The site on this bacterial DUF4111 domain-containing protein posed a problem of mixed chemistry. Leucine, isoleucine and methionine side chains lay among charged ones, across both helices and loops, so a binder had to cover nonpolar surface without stranding charges away from water. The starting design was a helical minibinder of 69 residues.

Target sequence: LISNVKGDERNVILTLSRMWFTLETEDICPKDIAAEWVIPKLPNQFLPLMELAVKGYRGEYVDKWDELENEVLLFVNYLKDKLEQMLESDD

Starting binder: NPKKKIIKEIIKLFLKILTSKKPFSLVEILFSLLSRFLKSAKNSPPSRTITAREFNRFEEEIIKEVLNQ

Here is the predicted structure of the unmutated complex.
């Protein structure tokens, strides 16, 4: 369980996206580019949260994650579980 | 693919840092270090001995940064 989510929701979401990008492509990219690369891979329920994270990074959204705490925790756990599955895969 | 294996081990370490009480800015520093490693690996002949040494040094730098936050 990721213990630093509250108060850093945007950065946690975007950094997990960068980890996914790097694990798949063996390259590094900016946070918003990684997030957009992940979007077509997401279940529909998480698309609004990723869009908010991208907007926040670009200065188009003032972070208001307190009303979305449960949804953010579900999304962060989803991303973490995906990464863990890929880390355990023997490709 | 030794490069992919090293990336996996580094990302496991990133996930451990994210589950700790350490500042999130430490992860930003570690991505900068990872970027330099990946750029070096693209431009150099592969060497398992060199790669293992680089990984151990990277791990030591992460531990040092975590302790010195």
């Amino acid at each position: 369980l990721i213990s630093n989510v509250k108060g850093d929701e945007r950065n946690v979401i975007l950094t997990l996206s960068r980890m996914w990008f790097t694990l798949e492509t063996e390259d590094i990219c900016p946070k918003d580019i990684a997030a957009e690369w992940v979007i077509p891979k997401l279940p529909n329920q998480f698309l609004p949260l990723m869009e908010l994270a991208v907007k926040g990074y670009r200065g188009e959204y003032v972070d208001k994650w307190d009303e979305l705490e449960n949804e953010v925790l579900l999304f962060v756990n989803y991303l973490k579980d995906k990464l863990e599955q890929m880390l355990e895969s023997d490709d | 693919n030794p490069k992919k294996k090293i990336i996996k081990e580094i990302i496991k370490l990133f996930l451990k840092i994210l589950t700790s009480k350490k500042p999130f800015s430490l992860v930003e520093i570690l991505f900068s270090l990872l970027s330099r490693f990946l750029k070096s690996a693209k431009n150099s002949p592969p060497s398992r001995t060199i790669t293992a040494r680089e990984f151990n040094r990277f791990e030591e730098e992460i531990i040092k940064e975590v302790l010195n936050q």

All structures and changes in binding were predicted by computation, and none was confirmed by measurement. Each mutant was made from, and compared with, the best design so far, called the template.

## Mutant 1: L15F

The L15F mutant looked like a wash in the prediction. Binder Leu15, in the first helix, had rested on target Met19 and Leu83, and the ring also reached Leu16, Lys80 and Glu84. Binder Ser20 lost its backbone hydrogen bonds, however, perhaps offsetting the wider packing. Leucine stayed.

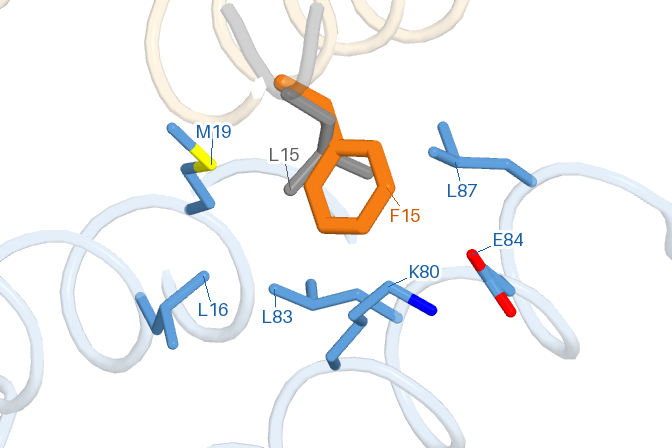
L15F near target Leu16, Met19 and Leu83, with the old side chain gray, the new one orange and target residues blue. The close-ups each come from a single predicted structure, whose polar contacts are dashed; the description keeps to bonds found in a majority of the models.

## Mutant 2: K42R

Predicted binding after K42R was essentially unchanged. Binder Lys42, in the second helix, had formed a salt bridge with target Asp27, whereas arginine found no steady partner. That ion pair probably contributed little, as is common when water competes for the charges. The template stood.

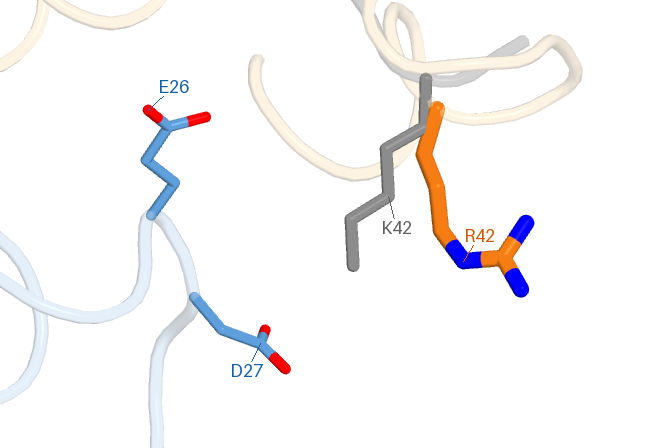
K42R with target Glu26 and Asp27.

## Mutant 3: K8Q

The K8Q substitution was neutral for computed affinity. Binder Lys8 had lain against target Leu23 and Leu87 and hydrogen-bonded to the Ser89 backbone. Glutamine kept Leu87 and bonded to target Asp90 instead, an apparently even trade that was not adopted.

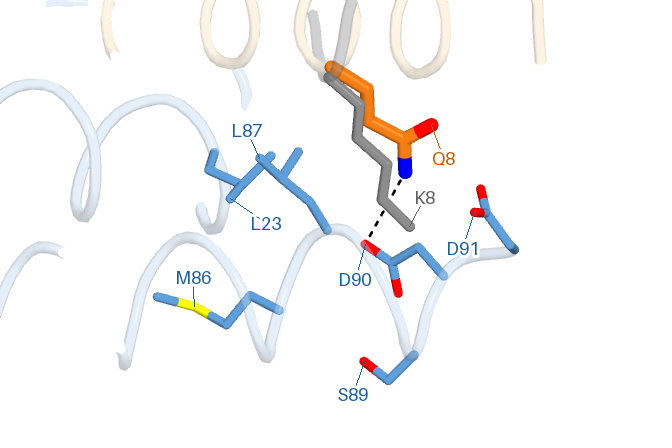
K8Q with target Leu23, Leu87, Ser89 and Asp90.

## Mutant 4: I7L

The I7L variant was expected to associate about as readily as the template. Binder Ile7 had touched target Thr22, Leu23 and Glu26, while leucine, which branches farther from the backbone, met only Glu26. The thinner packing carried no evident cost, but isoleucine remained.

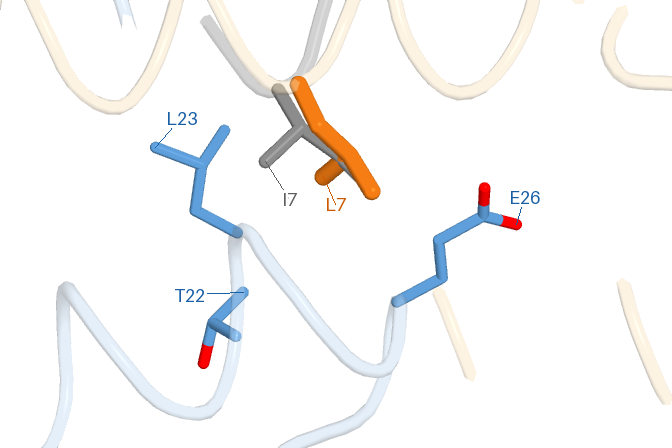
I7L with target Thr22, Leu23 and Glu26.

## Mutant 5: K4H

With K4H, modelled affinity was maintained. Binder Lys4 had leaned on target Leu23 and Glu26 and hydrogen-bonded to the Leu23 backbone. The shorter histidine only grazed them, suggesting that these interactions were dispensable. The template was unchanged.

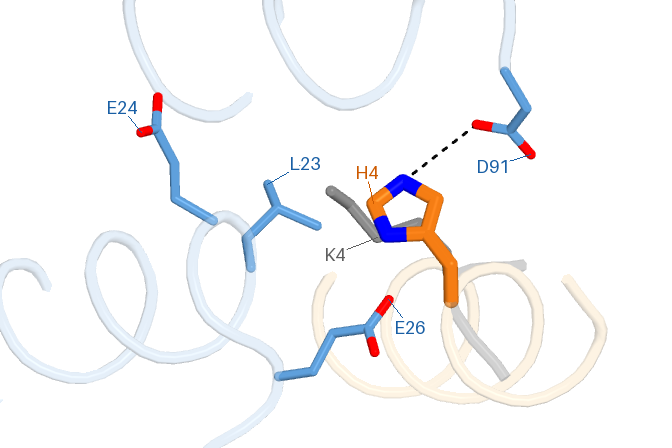
K4H with target Leu23, Glu26 and Asp91.

## Mutant 6: K12E+L38I

The K12E+L38I mutant looked like a draw in the calculation. Binder position 12 stayed against target Leu87 despite the charge reversal, presumably through the methylene groups that both side chains offer. Binder Ile38 kept target Ile28 and added Asp27. The pair was not adopted.

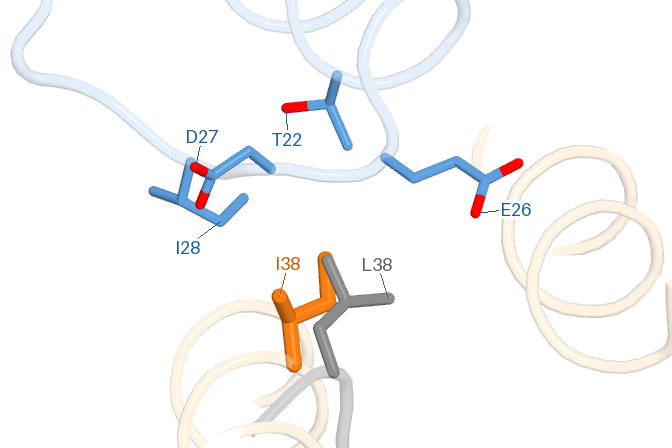
L38I with target Asp27 and Ile28.

## Mutant 7: F31M+K39N

Binding after F31M+K39N was predicted to improve. Binder Phe31, in the second helix, had covered target Thr15, Arg18, Met19 and Ile28, whereas methionine retained only Arg18 and Met19. Binder position 39 had no steady contact before or after. A flexible chain may have fitted better than a rigid ring, but the contacts did not explain the gain, and neither mutation was tested alone. Both entered the template.

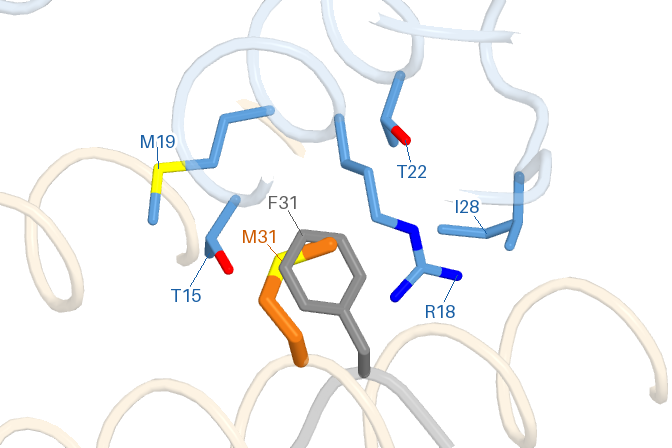
F31M with target Thr15, Arg18, Met19 and Ile28.

## Mutant 8: K3V+I7F

The K3V+I7F substitutions sharply reduced predicted affinity. Binder Lys3 had met target Glu26, and binder Ile7 had met target Thr22, Leu23 and Glu26, but the mutant could not be placed reliably on the target. Crowding by the ring or loss of charge near Glu26 could have been responsible. Both mutations were dropped.

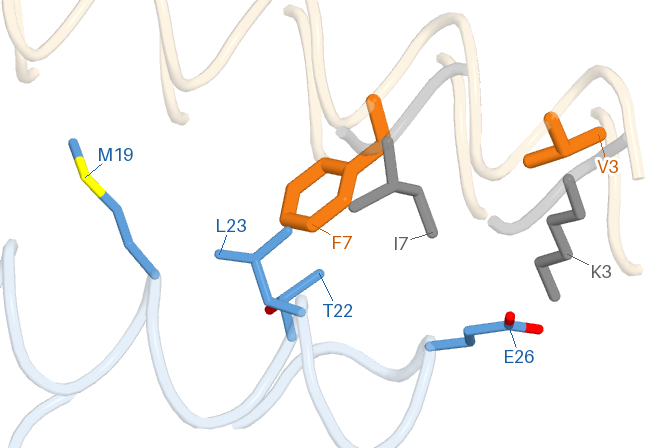
K3V+I7F with target Met19, Thr22, Leu23 and Glu26.

## Mutant 9: F24G

The F24G variant was expected to associate less readily than the template. Binder Phe24, in the second helix, had spread across target Asp8, Asn11, Val12 and Thr15. Glycine offered only a backbone hydrogen bond to Asp8. Lost packing was the likely cost, perhaps compounded by glycine's tendency to loosen helices, and phenylalanine stayed.

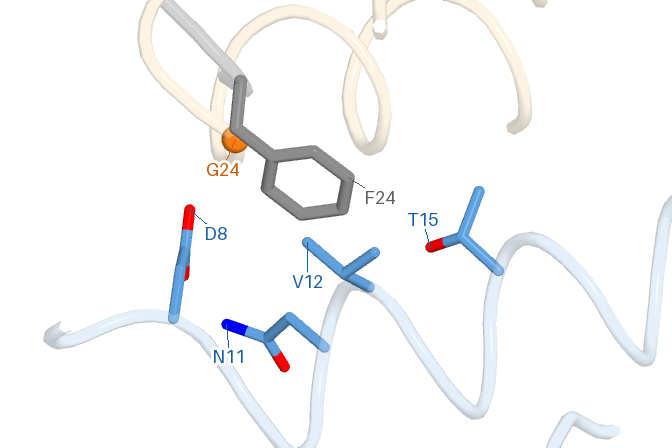
F24G with target Asp8, Asn11, Val12 and Thr15.

## Mutant 10: F24S+E28Q

With F24S+E28Q, computed affinity worsened. The small, polar serine gave up the packing of binder Phe24. Binder Glu28 had only brushed target Asn11, Thr15 and Lys31, and glutamine made no lasting contact. The result fitted a need for bulk at binder position 24, although E28Q may have contributed. Neither was kept.

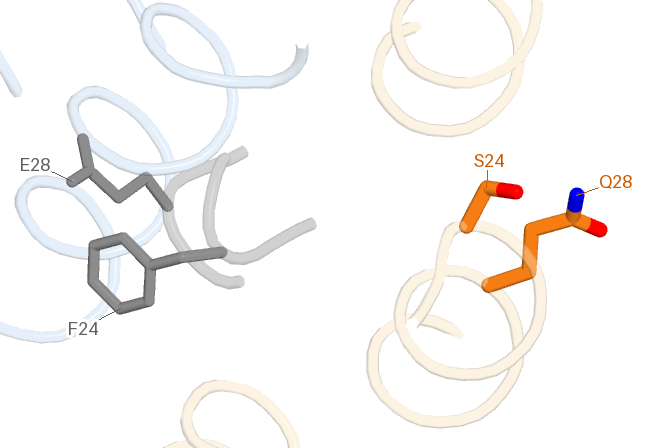
F24S+E28Q, with the old binder laid onto the new pose.

## Mutant 11: L18I+F24L

The L18I+F24L mutant looked like a step backward in the model. Binder Ile18 kept target Ile2 and Leu16 and added Met19, while binder Leu24 held target Asn11 and Val12 but lost Asp8 and Thr15. Leucine may have lacked the ring's reach, though the two effects could not be separated. The template stood.

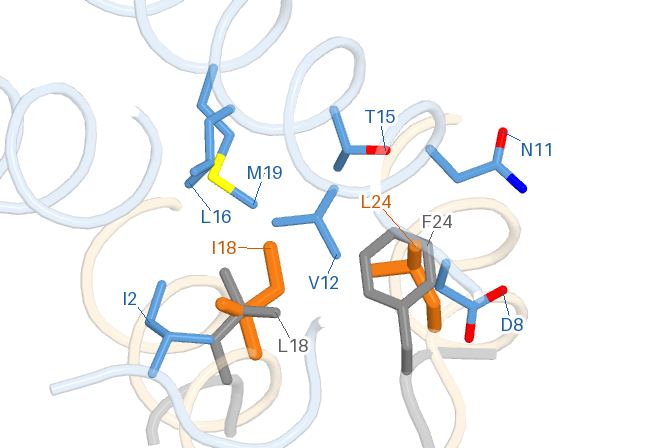
L18I+F24L with target Ile2, Asn11, Val12, Leu16 and Met19.

## Mutant 12: K3R

Modelled binding after K3R was about the same. Where binder Lys3 had simply rested against target Glu26, arginine added a salt bridge and a hydrogen bond to its backbone. The cost of stripping water from these groups may have cancelled the benefit. Lysine remained.

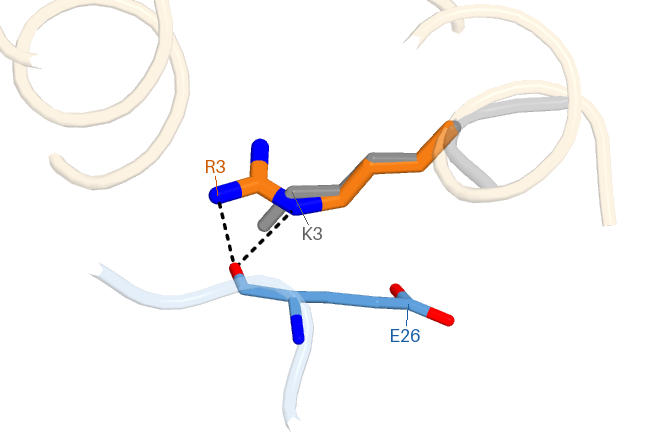
K3R with target Glu26.

## Mutant 13: F14I

The F14I substitution enhanced predicted affinity. Binder position 14, in the first helix, touched target Met19 with either side chain. Elsewhere, binder Leu15, Met31 and Leu38 gained target Met19, Thr15 and Asp27, respectively, while binder Phe24 lost Thr15. The smaller aliphatic residue may have let both helices settle differently against the target. F14I joined the template.

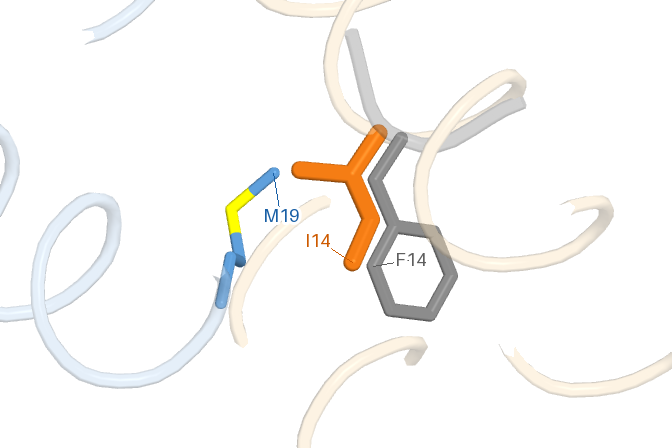
F14I with target Met19.

## Mutant 14: I7L+E28D

The I7L+E28D variant was computed to associate less readily than the template. Binder Leu7 kept target Thr22, Leu23 and Glu26, but neighboring binder residues lost packing against Leu23 and Glu26. Shortening binder Glu28 removed a glancing contact with target Asn11. Since I7L alone had been neutral on an earlier template, E28D or the combination was the likelier cause. Both were discarded.

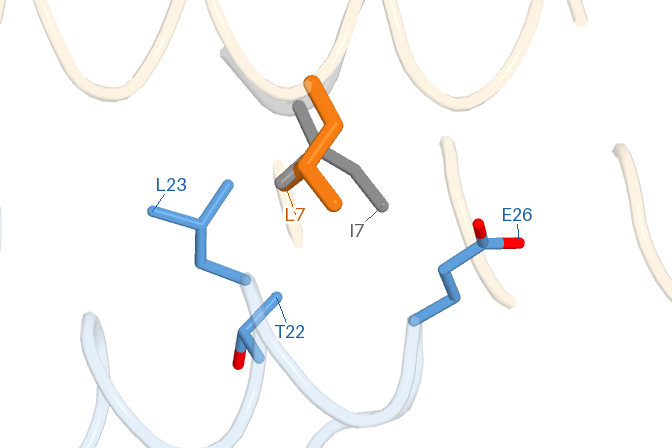
I7L with target Thr22, Leu23 and Glu26.

## Mutant 15: I14L

With I14L, predicted affinity held steady. Leucine still met target Met19, although binder Leu15 and Met31 lost touch with it, and binder Glu28 gained a salt bridge to target Lys31. Aliphatic character seemed to matter more than branching here. Isoleucine stayed.

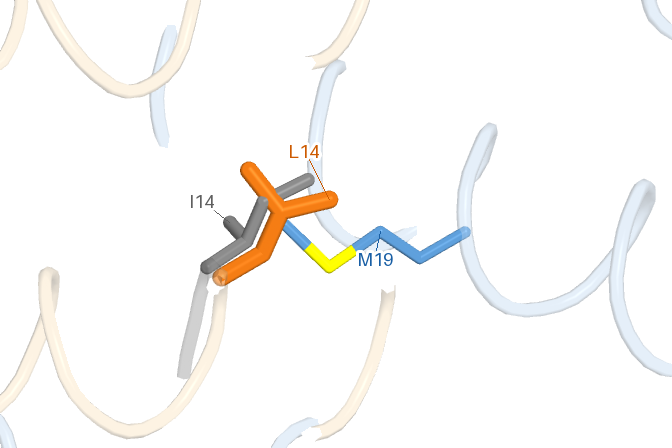
I14L with target Met19.

## Mutant 16: T19E+L38I

The T19E+L38I mutant looked like an improvement in the prediction. Binder Thr19, at the end of the first helix, had merely touched target Leu1. Glutamate added a hydrogen bond to that residue's backbone and a salt bridge to target Lys80, despite the like charge of target Glu84 nearby. Binder Ile38 kept target Asp27 and added Ile28. L38I had earlier been part of a neutral pair, which pointed toward the glutamate without isolating it. Both were carried forward.

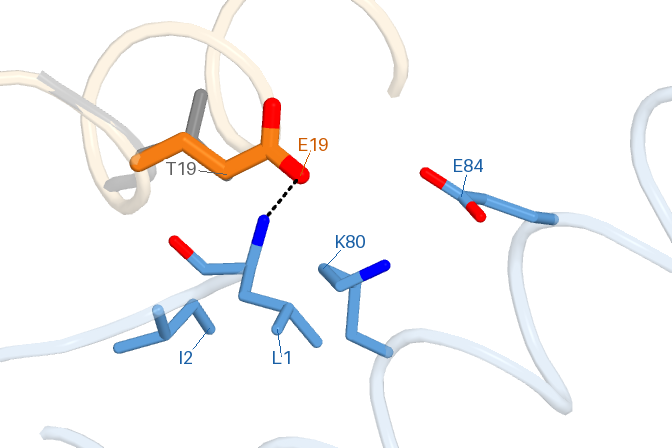
T19E with target Leu1, Lys80 and Glu84.

## Mutant 17: S20K+E28F

Computed binding after S20K+E28F was reduced. Neither binder position, 20 in the loop or 28 in the second helix, held a steady contact before or after. Binder Glu19 lost its packing against target Leu1, while binder Lys21 gained a hydrogen bond to target Ser3. These shifts did not clearly explain the decline, and the template stood.

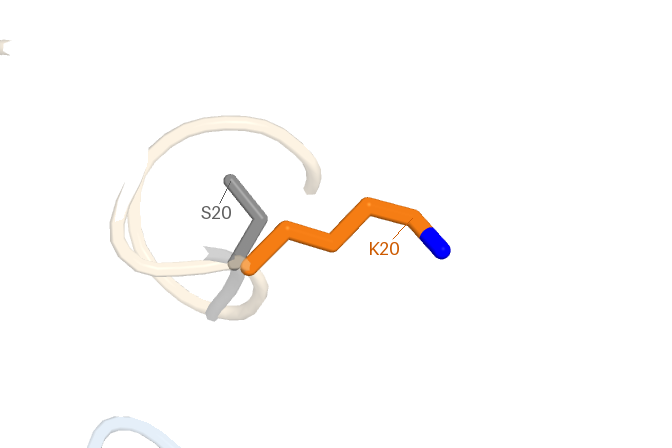
S20K in close-up, with no target residue near enough to be drawn.

## Mutant 18: I11L+F24M

The I11L+F24M substitutions were neutral for modelled affinity. Binder Leu11 preserved the contacts with target Met19, Leu23 and Leu87, and binder Met24 those with target Asp8, Asn11 and Val12. Methionine's long, nonpolar chain apparently could stand in for the ring. Neither mutation was adopted.

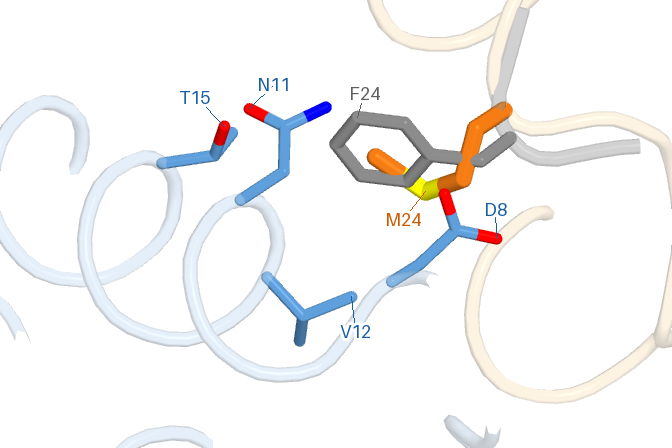
F24M with target Asp8, Asn11 and Val12.

## What the target wanted from a binder

The best design carried F14I+T19E+F31M+L38I+K39N. It was predicted to bind far better than the starting design, with a confidently modelled interface.

Final binder: NPKKKIIKEIIKLILKILESKKPFSLVEILMSLLSRFINSAKNSPPSRTITAREFNRFEEEIIKEVLNQ

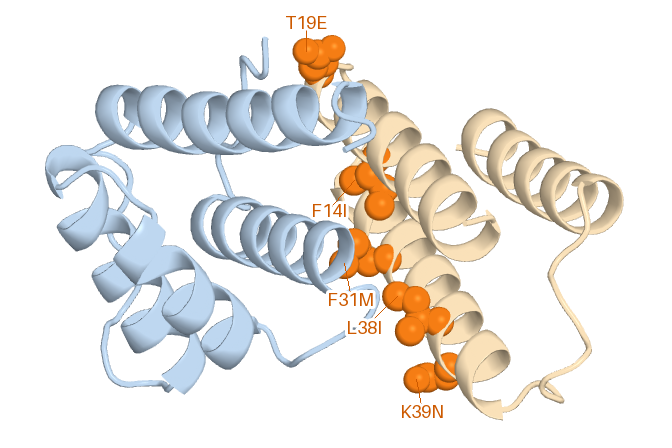
The final complex, with the target pale blue, the binder pale orange and the side chains that differ from the start as orange spheres.

The predictions favored an aliphatic face on the binder's first helix, where Ile7, Ile11, Ile14, Leu15 and Leu18 covered the target's surface around Leu16, Met19, Leu23, Leu83 and Leu87. At binder position 14, isoleucine did better than phenylalanine, and leucine served about as well as isoleucine. On the second helix, position 24 called for a large nonpolar side chain, phenylalanine or possibly methionine, over target Asp8, Asn11 and Val12. Binder Met31 against target Arg18 and Met19, binder Ile38 against target Ile28, and binder Glu19 paired with target Lys80 were also favored, though each arrived with a second mutation.

Single swaps among polar residues at binder positions 3, 4, 8 and 42 made little predicted difference. The predictions argued against glycine at binder position 24 and, on the weaker evidence of paired mutations, against serine or leucine there and against replacing binder Glu28. They argued most strongly against combining valine at binder position 3 with phenylalanine at position 7.